Target, phosphoenolpyruvate--glycerone phosphotransferase from Mycoplasmatota: MVNILIISHSQNLAKGVFELASEMKSSDFKFEYLGGTKEGKIGSDGDVVSQKIQSLITDNNELLIIADLGSSIMNSEMAIDFDLDDEQKKRVILAKTPFVESALISVVQAGFATSVKELYTMLLNEFPEIK

Starting minibinder, 69 residues: SELEEAVEEFERLARALAGTDEAGFAAFLVRIVRRLLKQAKEKGYDEEQVLRPIEKMVPVLRKLIEESQ

The site is largely helical, with the target's hydrophobic M24, L104, I105, V108 and F112 alongside polar Q109 and acidic E101, E118 and E126. The binder faces it with helix 2, helix 3 and the loop between them.

All structures and binding effects here are computed rather than measured. Each round edits the working design, the best so far, and only a predicted improvement is carried forward.

## Round 1

Q: What does Q39K do to the strength of the complex?

A: Weakens it, the prediction says. On helix 2, Q39 hydrogen-bonds to target Q109, while the lysine variant cannot be placed reliably. An amide both donates and accepts hydrogen bonds, so it may suit this partner better than a charged donor.

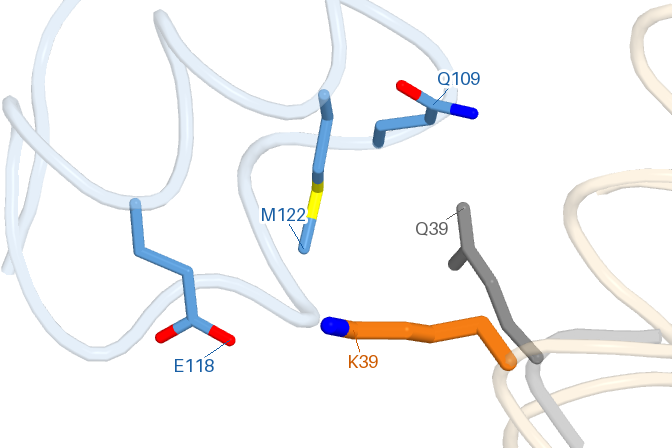
Q39K near target Q109, E118 and M122, with the old side chain gray, the new one orange and target residues blue. These views use one predicted model apiece and draw its polar contacts as dashes; the text follows the consensus of the predictions, so the two can differ.

## Round 2

Q: Which label fits L36Q: beneficial, detrimental or neutral?

A: Detrimental, as modelled. L36 on helix 2 rests against target F112, and with glutamine no dependable binding mode emerges. A polar amide is probably a poor cover for that aromatic ring.

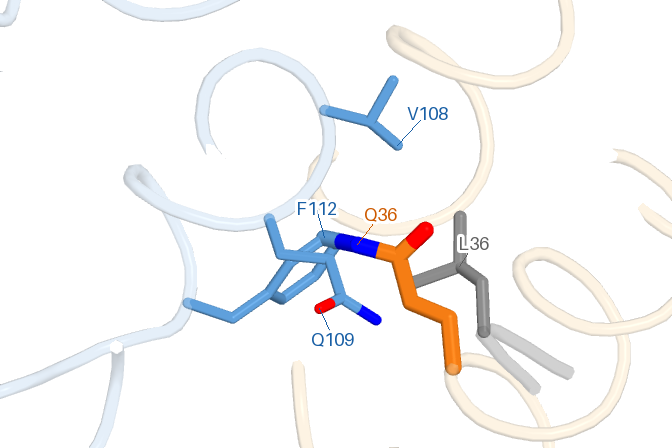
L36Q beside target V108, Q109 and F112.

## Round 3

Q: Following K43R, how does the binder compare with the working design?

A: It is predicted to bind comparably. Either side chain reaches from helix 2 to form a salt bridge with target E118, suggesting that either positive group serves. K43 stays.

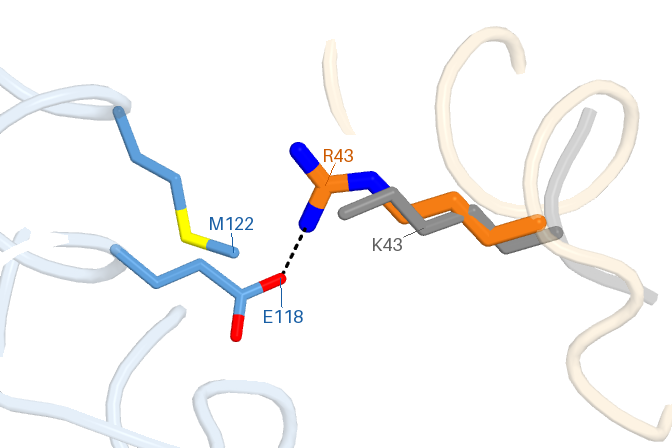
K43R with target E118 and M122.

## Round 4

Q: Suppose Y45H is introduced. What happens to binding?

A: It is expected to weaken. Loop residue Y45 leans on target F112, whereas the histidine variant's placement is uncertain. The smaller, more polar ring may offer less hydrophobic surface.

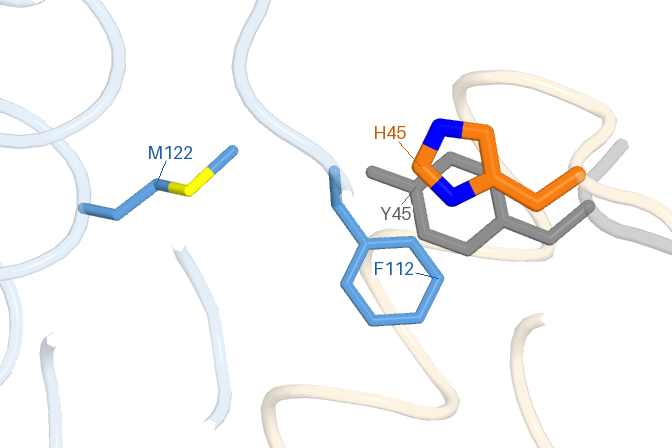
Y45H near target F112 and M122.

## Round 5

Q: Is binding gained or reduced with E47P/Q49K?

A: Gained, by prediction, and both helix 3 edits are kept. K49 retains glutamine's packing against target F112 and adds a hydrogen bond to the target backbone at G111. Position 47 has no lasting contact before or after.

Elsewhere, binder K56 picks up target E23 and K25, binder V60 meets target E23, and binder P53 leaves target F112. Lysine's long stem and donor tip plausibly help, but neither edit is tested alone.

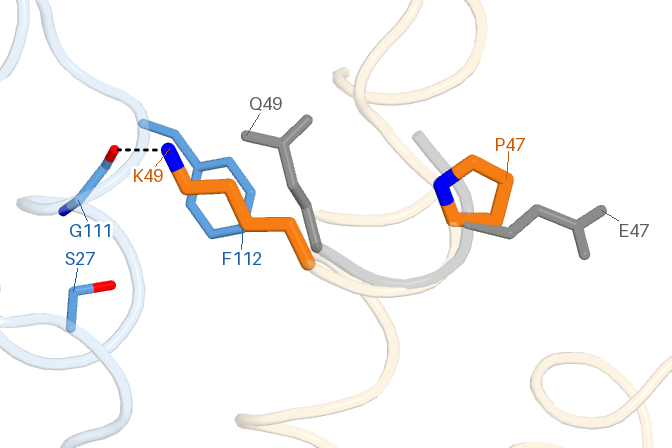
E47P/Q49K with target S27, G111 and F112.

## Round 6

Q: Where does the L36V variant land relative to the working design?

A: Below it in predicted binding. Leucine's contact with target F112 gives way to an unresolved complex. Valine is hydrophobic but shorter and less comfortable in a helix. Taken with L36Q, this suggests the position needs both reach and a nonpolar surface.

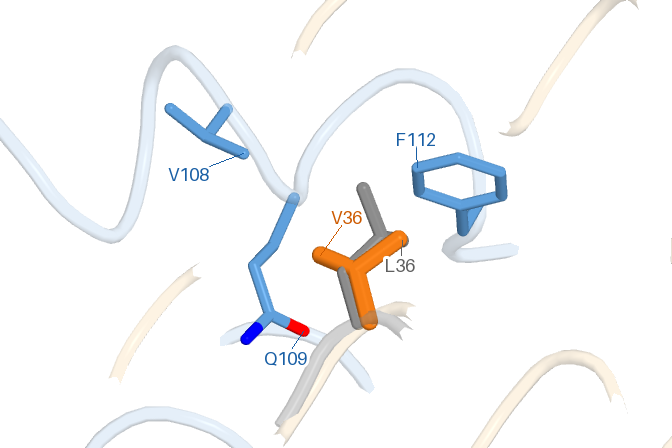
L36V beside target V108, Q109 and F112.

## Round 7

Q: What does F28Y/R35P do to the strength of the complex?

A: Greatly weakens it, as computed, leaving no trustworthy arrangement. On helix 2, F28 nestles against target E101, L104 and I105, and R35 forms a salt bridge with target E126. Tyrosine may bury a hydroxyl, while proline removes the charge and can distort the helix. Either could be responsible.

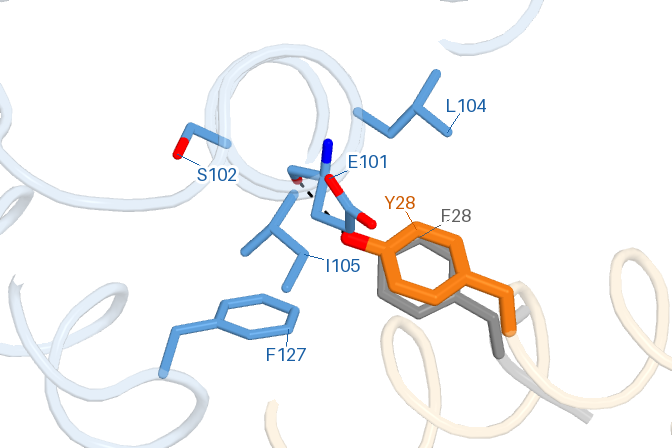
F28Y among target E101, L104, I105 and F127.

## Round 8

Q: Is K43E/M57S beneficial, detrimental or neutral?

A: Strongly detrimental in the prediction. K43 pairs with target E118, and M57 on helix 3 lies against target M24 and V108. The variant has no reliable fit to inspect, but repulsion between glutamates and a gap left by little serine are both plausible.

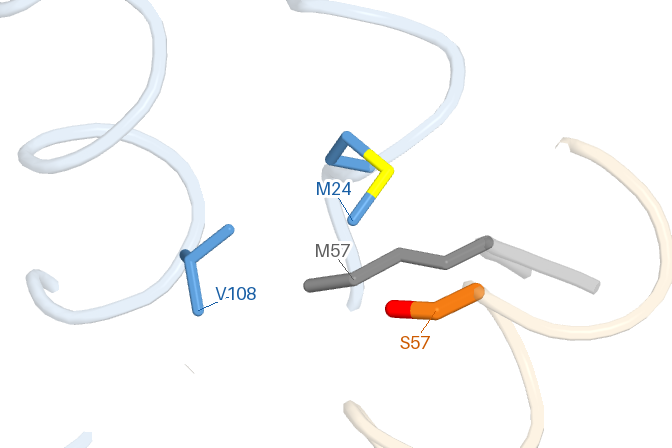
M57S with target M24 and V108.

## Round 9

Q: Following R31N/Y45F, how does the binder compare with the working design?

A: Its predicted binding is far worse, and its position becomes unclear. Neutral asparagine cannot reproduce the salt bridge from R31 on helix 2 to target E126. Phenylalanine keeps the ring that Y45 lays on target F112 but drops the hydroxyl. We cannot separate their effects.

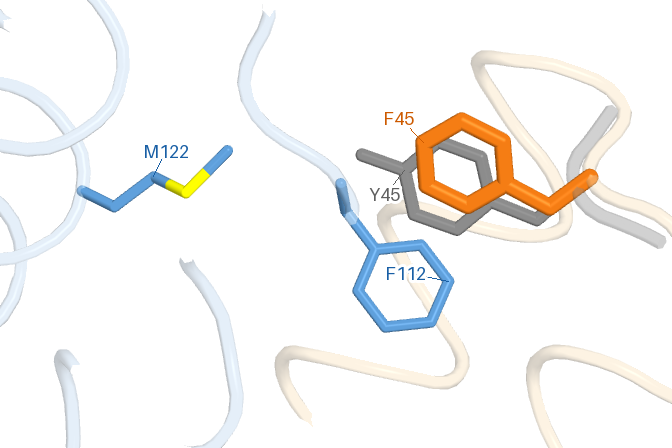
Y45F near target F112 and M122.

## Round 10

Q: Suppose the binder carries R35H/K49A. What happens to binding?

A: It is expected to weaken, and no convincing complex appears. Histidine, shorter and mostly uncharged, is an unlikely substitute in R35's salt bridge to target E126. Alanine lacks K49's donor for target G111 and its long stem beside target F112. Either loss may matter.

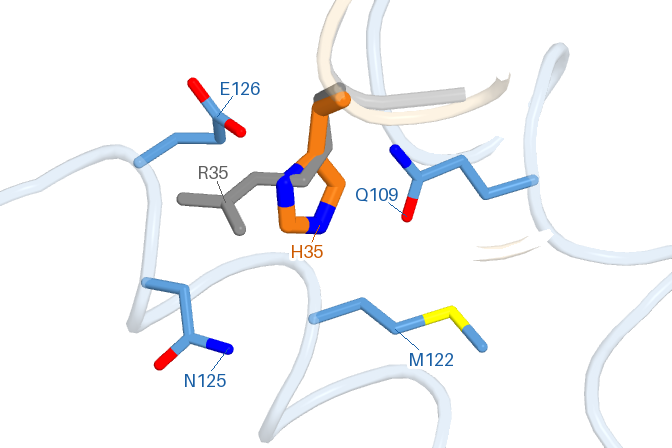
R35H with target Q109, M122, N125 and E126.

## Round 11

Q: Is binding gained or reduced with F28H?

A: Sharply reduced, according to the prediction. Phenylalanine's seat against target E101, L104 and I105 is replaced by an uncertain placement. This single edit isolates position 28, and suggests that the patch needs a hydrophobic ring, since histidine is aromatic too.

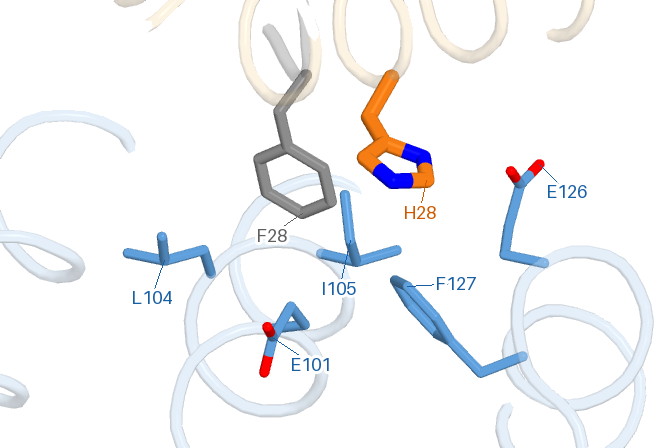
F28H among target E101, L104, I105 and F127.

## Round 12

Q: Where does F28K/M57F land relative to the working design?

A: Far below it in computed binding, with no settled geometry. Lysine brings a charge to where F28 meets target L104 and I105, and rigid phenylalanine may crowd the spot where flexible M57 meets target M24 and V108. Round 11 makes F28K a suspect, without clearing M57F.

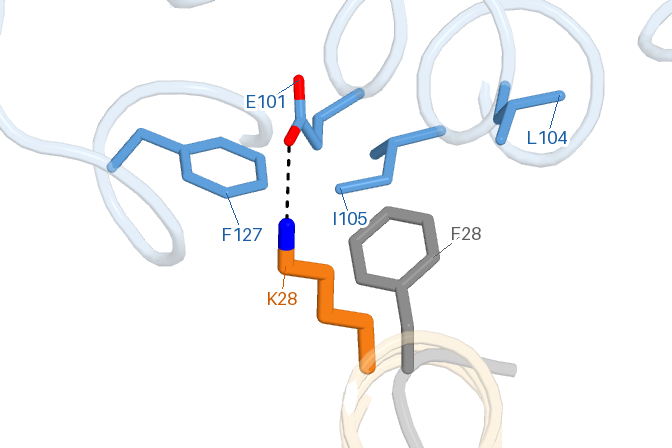
F28K among target E101, L104, I105 and F127.

## Round 13

Q: What does P53A do to the strength of the complex?

A: Greatly strengthens it, as modelled, and the edit is kept. P53 only grazes target M24, S26 and V108, whereas A53 tucks against target F112. Replacing proline within helix 3 restores a backbone hydrogen-bond donor, which may let the helix sit better.

Other contacts shift too. Binder K49 now packs against target G111, and binder K63 forms a salt bridge with target E23. Binder K56 releases target E23 and K25, and binder V60 also leaves E23.

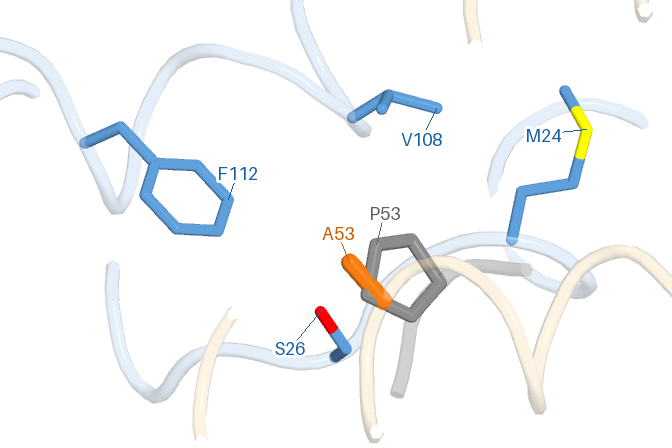
P53A with target M24, S26, V108 and F112.

## Round 14

Q: Which label fits E22A/R52K/I65L: beneficial, detrimental or neutral?

A: Beneficial by prediction, so all three join the working design. Position 22 on helix 2 and position 65 on helix 3 have no persistent target contact, and either residue at 52 merely brushes target S26. Binder K63 even loses its salt bridge to target E23. The contacts do not explain this gain.

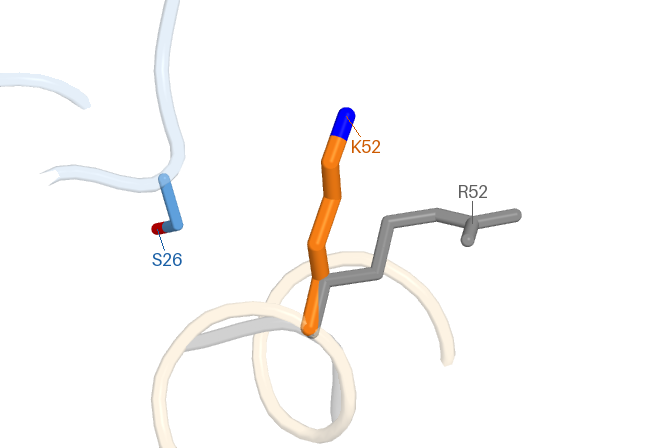
R52K beside target S26.

## Round 15

Q: Following S68M, how does the binder compare with the working design?

A: Predicted binding is comparable. At the far end of helix 3, neither serine nor methionine engages the target consistently. S68 stays.

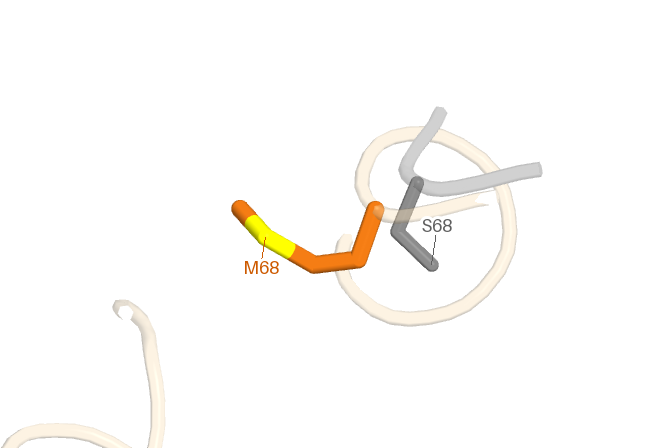
S68M, with no target residue close enough to draw.

## Round 16

Q: Suppose E2R/A27E is introduced. What happens to binding?

A: Little change is expected, and neither edit is kept. These positions, on helices 1 and 2, make no regular target contact in either form, which may be why the charge changes are tolerated. Binder K56 gains contact with target K25, to no evident benefit.

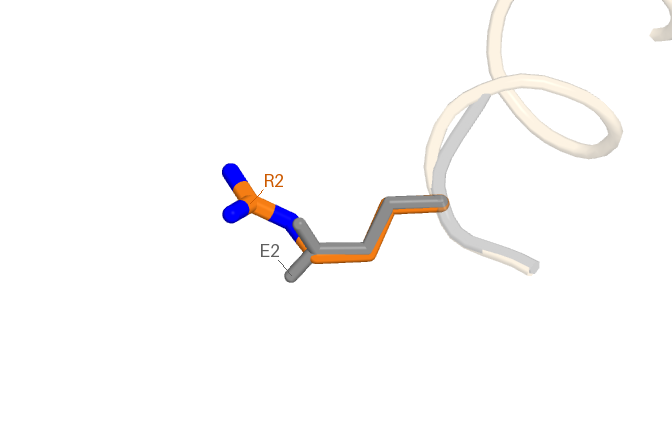
E2R, with no target residue near enough to show.

## Round 17

Q: Is binding gained or reduced with D21S/R35S/P59G?

A: Neither; predicted binding holds about level, and the working design stands. S35 hydrogen-bonds to target E126 in place of arginine's salt bridge. Loop position 21 and helix 3 position 59 remain without stable target contacts.

Binder Q39 loses its hydrogen bond to target Q109, while binder K56 gains contact with target K25. A neutral donor at 35 thus seems workable, at least alongside these edits.

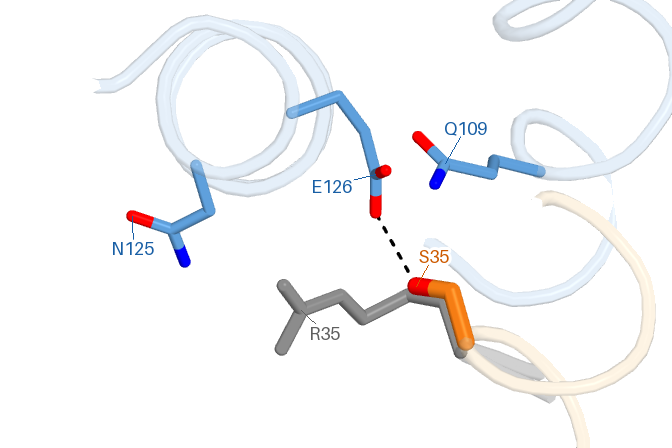
R35S with target Q109, N125 and E126.

## Round 18

Q: Where does the K52R variant land relative to the working design?

A: On par in predicted binding, so K52 stays. Both positive side chains only skim target S26. This reversal suggests that the gain in round 14 owes more to E22A, I65L or both.

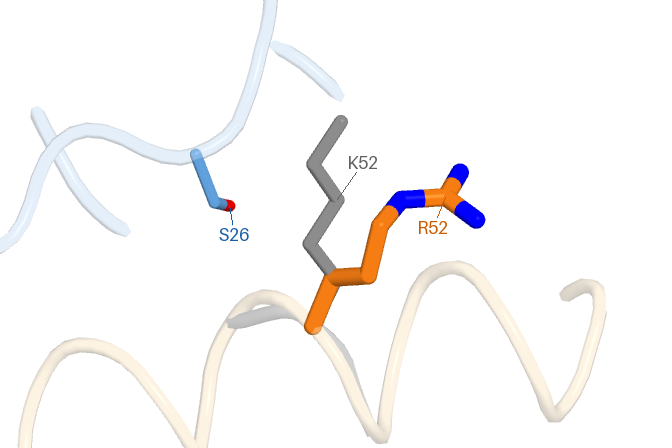
K52R beside target S26.

## What the target wants

The best design overall carries E22A/E47P/Q49K/R52K/P53A/I65L and is predicted to bind far better than the start, through a confidently modelled interface.

Final sequence: SELEEAVEEFERLARALAGTDAAGFAAFLVRIVRRLLKQAKEKGYDPEKVLKAIEKMVPVLRKLLEESQ

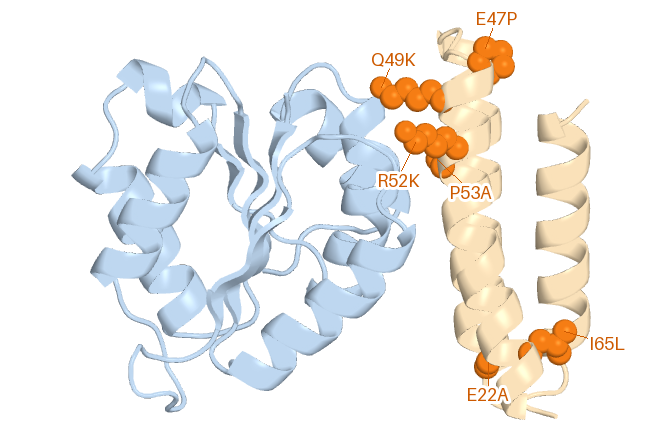
The whole final complex, with the target pale blue, the binder pale orange and side chains that differ from the start as orange spheres.

The predictions favor a hydrophobic center. Binder F28 and I32 cover the target stretch of L104, I105 and V108, while binder F25, L29 and M57 meet target L20 and M24. Target F112 is surrounded by binder L36, Y45, K49, V50 and A53. Here the preferred choices are leucine's nonpolar reach at 36, tyrosine over histidine at 45, and small, helix-friendly alanine over proline at 53.

Around that center, they favor matched polar partners: binder R31 and R35 for target E126, binder Q39 for target Q109, lysine or arginine at binder position 43 for target E118, and binder K49 for the target's G111 backbone. Serine may also serve at 35.

They disfavor histidine at binder position 28, a polar or shortened side chain at 36, and lysine at 39. Paired edits also caution, less specifically, against losing the positive charge at 31 or 43, placing proline or histidine at 35, and exchanging M57 for something small and polar or bulky and rigid.